Scientist: The starting design is an antibody Fv against an XdhC family protein from Pseudomonadota, possibly a single domain of it.

Target: MSNEPNILDPLKIAETWCNDGRKVALATVIETWGSAPRPIGSHLVIDEEGNFQGSVSGGCVEGAVIAEAMDIIESGTPKILEFGVADETAWRVGLSCGGRIRVYVERVDG

Starting design: VH: QVQLVQSGAEVKKPGASVKVSCKASGYTLNNYYINWVRQAPGQGLEWIGWISLDSGTTKYNEKFKGRVTMTRDTSISTAYMELSRLRSDDTAVYYCATGLGVLYIVAYYWGQGTLVTVSS VL: DIQMTQSPSSLSASVGDRVTITCKASQNIMISLAWFQQKPGKAPKALIYSASILDSGVPSRFSGSGSGTDFTLTISSLQPEDFATYYCQQYISIHPTFGQGTKLEIK

How does it sit?

Colleague: The structures and binding outcomes here are all computed, not measured, and each chain is numbered sequentially. Heavy-chain N31, Y33, S55 and T57 hydrogen-bond to a target helix at A67, E68 and D71, while heavy-chain CDR-H3 reaches from that helix to target F83, R92 and V93. Light-chain M30, I31 and S32 cover the target's glycine-rich loop around G59. Light-chain I92 rests against target F52 and E62, and light-chain I94 against G50, I66 and M70. Each round is compared with the reference, the best design so far.

Scientist: What would you expect from heavy-chain S55R with light-chain I31H?

Colleague: Weaker binding is predicted. The arginine trades serine's hydrogen bond to target D71 for salt bridges with E68 and D71, but approaches the like charge of target K79. The histidine replaces packing against target G59 with a hydrogen bond to the G58 backbone. Charge repulsion or the lost nonpolar contact could be responsible, but this pair doesn't separate them.

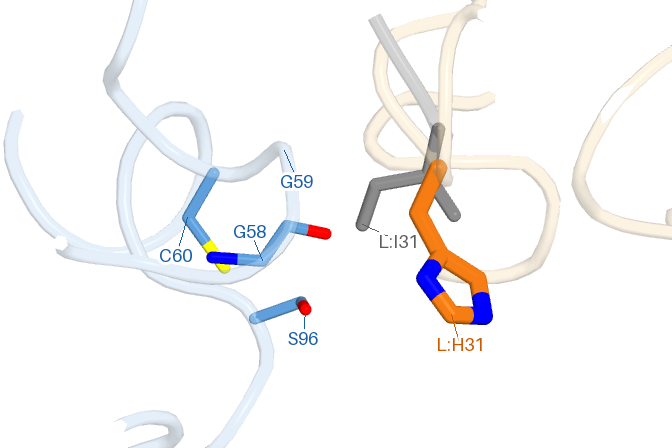
Light-chain I31H near target G58, G59, C60 and S96, with the old side chain gray, the new one orange and target residues blue. Throughout, dashed lines are the polar contacts of just the one model drawn; the text counts only contacts that most of the models share.

Scientist: Is heavy-chain Y108L bad news for binding?

Colleague: No, the prediction is neutral. Tyrosine's hydrogen bond to target R92 disappears, and leucine only grazes V93, so that bond seems dispensable. The starting design remains the reference.

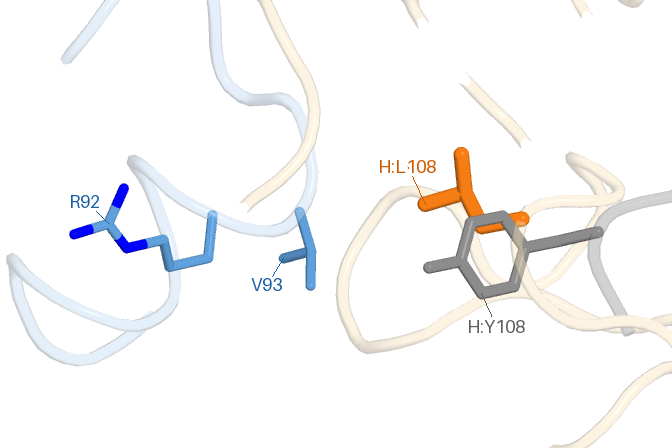
Heavy-chain Y108L near target R92 and V93.

Scientist: Would one anticipate heavy-chain L100S binding less well than the reference?

Colleague: No, comparable binding is anticipated. Leucine rests against target V93, whereas the smaller serine just brushes W91 and V93. Light-chain Y49 shifts from target R92 and V93 to S96, light-chain I53 leaves S96, and light-chain S50 gains a hydrogen bond to it. This edge seems able to exchange contacts at little cost.

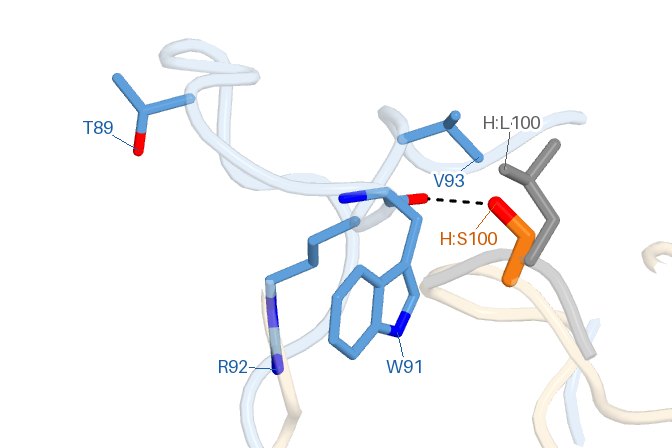
Heavy-chain L100S beside target T89, W91, R92 and V93.

Scientist: Should heavy-chain Y108Q with light-chain I31T bind worse than the reference?

Colleague: Yes, it is predicted to be far worse. The tyrosine bonded to target R92 and the isoleucine against G59 are both gone, and no reliable pose emerges to show new contacts. Since leucine was tolerated at heavy-chain 108, suspicion falls on losing light-chain I31, though the glutamine could also contribute.

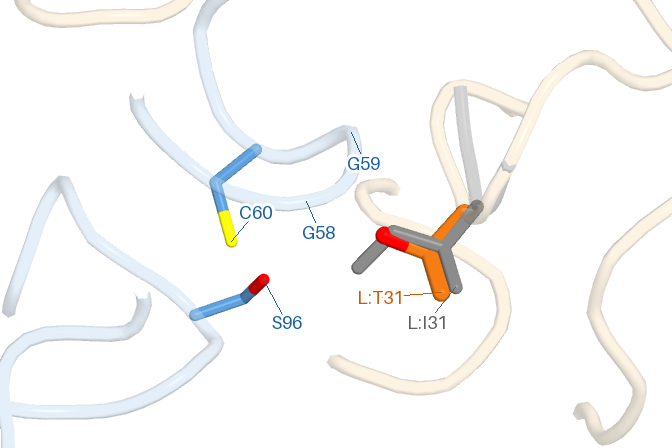
Light-chain I31T near target G58, G59, C60 and S96.

Scientist: What would you expect from heavy-chain L29I?

Colleague: Expect roughly unchanged binding. Neither side chain keeps a steady contact with the target, and the swap preserves size and hydrophobicity. Light-chain Y49 loses its hydrogen bond to the target's R92 backbone, apparently without penalty.

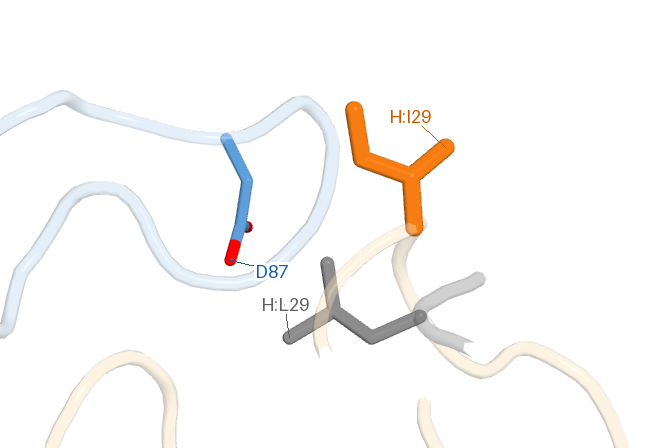
Heavy-chain L29I, shown with target D87.

Scientist: Does heavy-chain S55K with heavy-chain G101N hurt binding?

Colleague: No, it comes out about even in the predictions. Like the earlier arginine, lysine replaces the hydrogen bond to target D71 with salt bridges to E68 and D71, and sits near K79. Asparagine skims target V93, much as glycine did. Heavy-chain Y33 loses its packing against target A67, and light-chain Y49 against V93. Neither variant with a positive charge here comes out ahead, perhaps because K79 offsets the attraction.

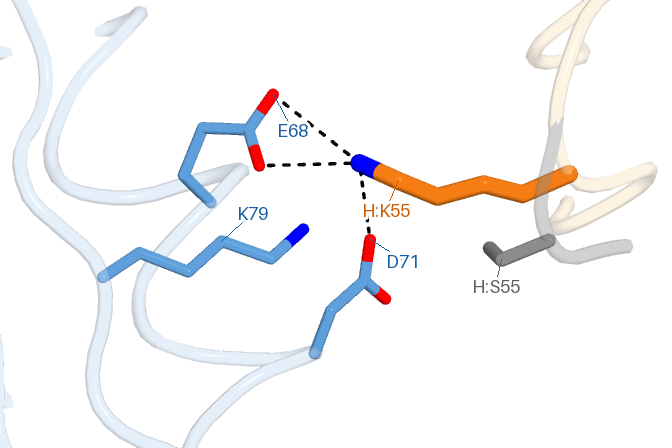
Heavy-chain S55K among target E68, D71 and K79.

Scientist: Is heavy-chain V102G with light-chain H95Y predicted to bind less well than the reference?

Colleague: No, better binding is predicted, and both changes enter the reference. Valine's packing against target F83 gives way to glycine's faint contacts with V61, A64, F83 and G94. The tyrosine just reaches target E49, where histidine had no steady contact. Heavy-chain W50 also settles against target A67, while light-chain Y49 loses its bond to the R92 backbone. Glycine may let CDR-H3 sit more comfortably and tyrosine may extend the interface, but neither can take the credit alone.

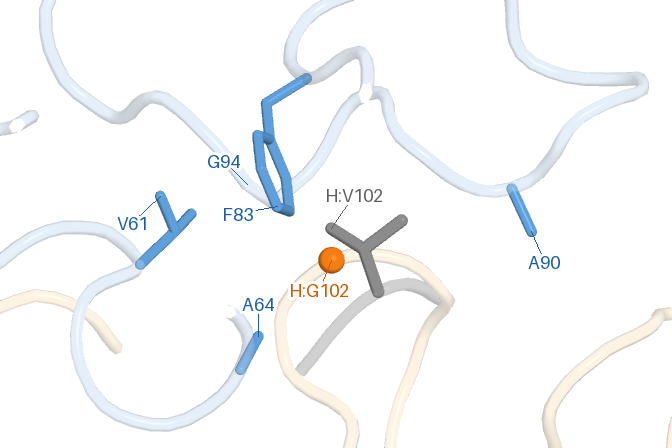
Heavy-chain V102G with target V61, A64, F83, A90 and G94.

Scientist: In deciding what to keep, should we expect heavy-chain G101Y to bind worse than this reference?

Colleague: No, it should bind about the same, so it isn't kept. Glycine brushes target A90 and W91, and the much larger tyrosine only brushes E82. Heavy-chain K59 loses its hydrogen bond to the target's E48 backbone. There seems to be room for a ring here, but little for it to grip.

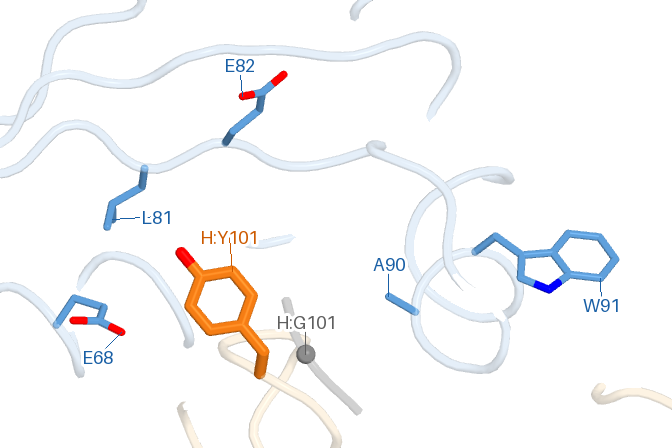
Heavy-chain G101Y near target E68, L81, E82, A90 and W91.

Scientist: What would you expect from light-chain Y95Q?

Colleague: It is predicted to bind more weakly. The light touch on target E49 vanishes, and heavy-chain K59 loses both its bond to the E48 backbone and its packing against M70. The tyrosine may help position neighbouring residues in a way that flexible glutamine cannot. It stays in the reference.

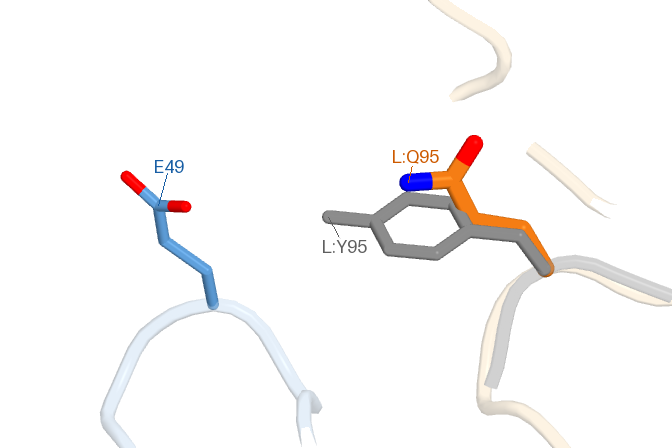
Light-chain Y95Q beside target E49.

Scientist: Is light-chain I31S with light-chain S32I bad news?

Colleague: Yes, predicted binding suffers badly, and there is no dependable pose. In the reference, I31 lies against target G59 and S32 hydrogen-bonds to its backbone. Glycine leaves the backbone exposed for close approach. Serine at 31 offers less nonpolar surface, while isoleucine at 32 adds bulk and lacks the hydroxyl, so either could spoil that fit.

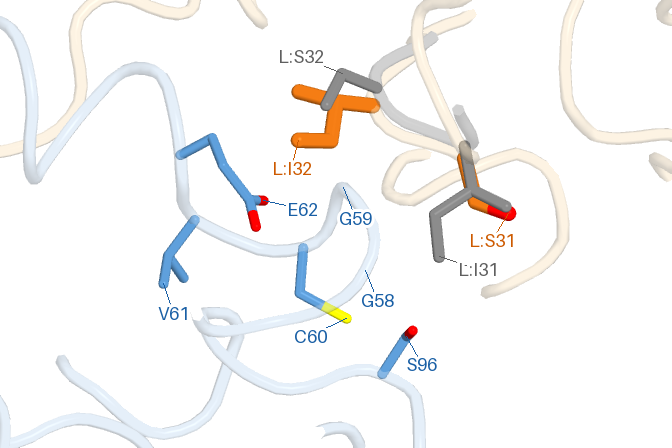
Light-chain I31S and S32I laid onto the earlier design's pose, by target G58, G59, C60, V61, E62 and S96.

Scientist: Would one anticipate heavy-chain Y104A with light-chain I92L binding less well?

Colleague: No, comparable binding is anticipated. Tyrosine lies against target A64, which alanine only grazes, while leucine keeps isoleucine's contacts with target F52 and E62. Light-chain M30 gains contact with target E62 and loses it with S55. The large ring appears nonessential, at least alongside this conservative swap.

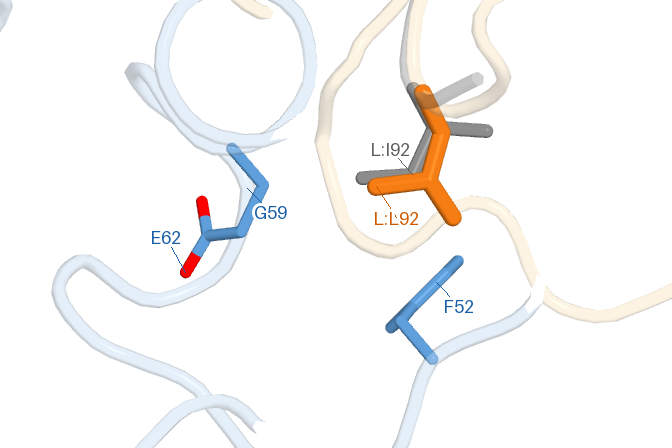
Light-chain I92L near target F52, G59 and E62.

Scientist: Should heavy-chain Y27F with light-chain S32P bind worse than the reference?

Colleague: Yes, far worse by prediction, with no trustworthy placement on the target. Heavy-chain Y27 had no steady target contact, whereas light-chain S32 bonded to the target's G59 backbone. Proline cannot donate that bond and constrains the loop, making it the likelier cause, although it isn't tested alone.

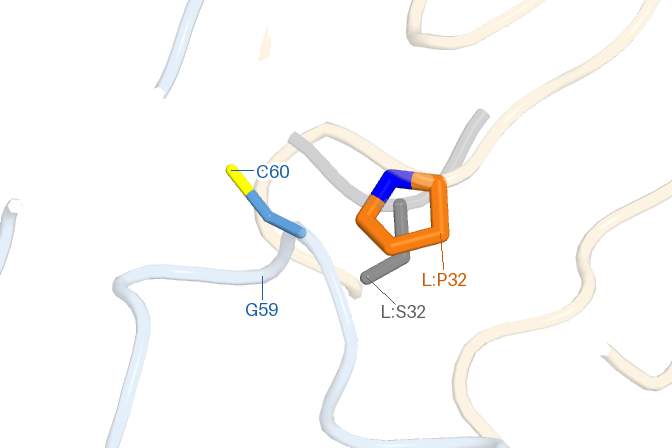
Light-chain S32P beside target G59 and C60.

Scientist: What would you expect from light-chain I53V?

Colleague: Expect much the same binding. Valine is one carbon shorter but still rests against target S96, so the extra carbon seems to add little.

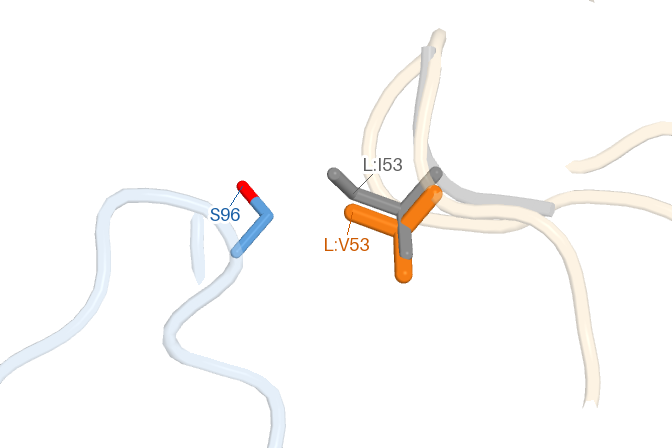
Light-chain I53V beside target S96.

Scientist: Does light-chain Y91R spell trouble for binding?

Colleague: Yes, predicted binding drops sharply, and no convincing pose remains. The tyrosine only skims target G59, C60 and G63, so lost contacts hardly explain the drop. Its ring may support the surrounding binder loops, or arginine's charge may be poorly accommodated against this uncharged patch.

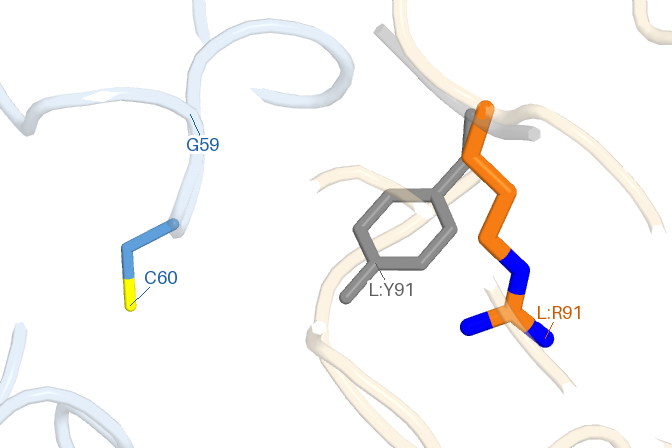
Light-chain Y91R near target G59 and C60.

Scientist: Would one anticipate heavy-chain S52N binding less well than the reference?

Colleague: No, it is predicted to bind better, and it becomes the reference. Serine made no steady contact, but the longer asparagine hydrogen-bonds to target D71, joining heavy-chain S55 and T57. Heavy-chain Y104 gains packing against target F83 and light-chain Y49 against S96, while heavy-chain K59 loses its bond to the E48 backbone. A neutral donor plausibly suits D71 because it engages the carboxylate without repelling nearby K79.

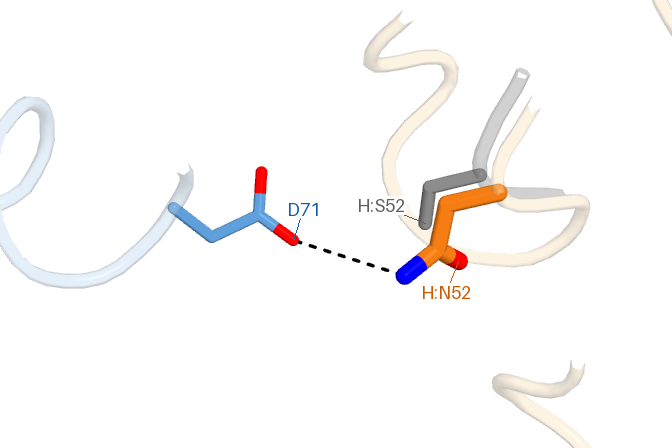
Heavy-chain S52N beside target D71.

Scientist: Which design is best overall?

Colleague: The one carrying heavy-chain S52N and V102G with light-chain H95Y. It is predicted to bind far better than the start, with moderate confidence in the modelled interface.

Final design: VH: QVQLVQSGAEVKKPGASVKVSCKASGYTLNNYYINWVRQAPGQGLEWIGWINLDSGTTKYNEKFKGRVTMTRDTSISTAYMELSRLRSDDTAVYYCATGLGGLYIVAYYWGQGTLVTVSS VL: DIQMTQSPSSLSASVGDRVTITCKASQNIMISLAWFQQKPGKAPKALIYSASILDSGVPSRFSGSGSGTDFTLTISSLQPEDFATYYCQQYISIYPTFGQGTKLEIK

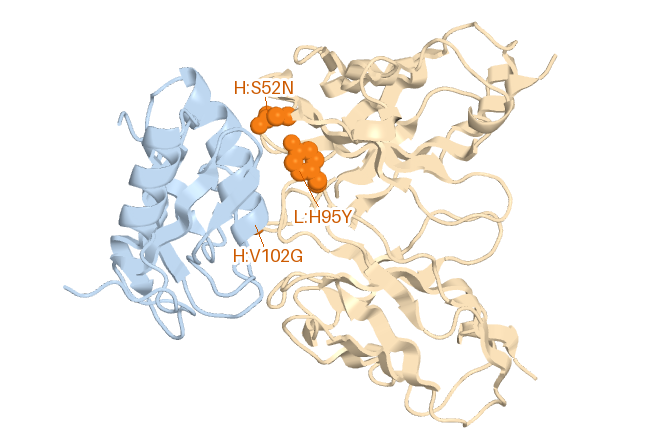
The whole final complex, with the target pale blue, the binder pale orange and side chains that differ from the start as orange spheres.

Scientist: So what does this target want from a binder?

Colleague: The predictions favor neutral hydrogen-bond donors around target D71, from heavy-chain N52, S55 and T57. They favor aromatic heavy-chain Y33 and W50 against target A67, and nonpolar light-chain I92 and I94 over the patch around F52, I66 and M70. Tyrosine is preferred to glutamine at light-chain 95, where it bonds to the target's E49 backbone in the final design, and it is best kept with its partner change, glycine at heavy-chain 102.

At the target's G59 loop, they favor nonpolar light-chain I31, the small donor S32 and aromatic Y91. Every variant altering one of these is predicted to bind worse, though only Y91R is tested alone. Heavy-chain 100 and 101 and light-chain 53 look more forgiving, and a positive charge at heavy-chain 55 shows no benefit. Above all, the predictions argue against a polar residue at light-chain 31, bulk or proline at light-chain 32, and arginine at light-chain 91.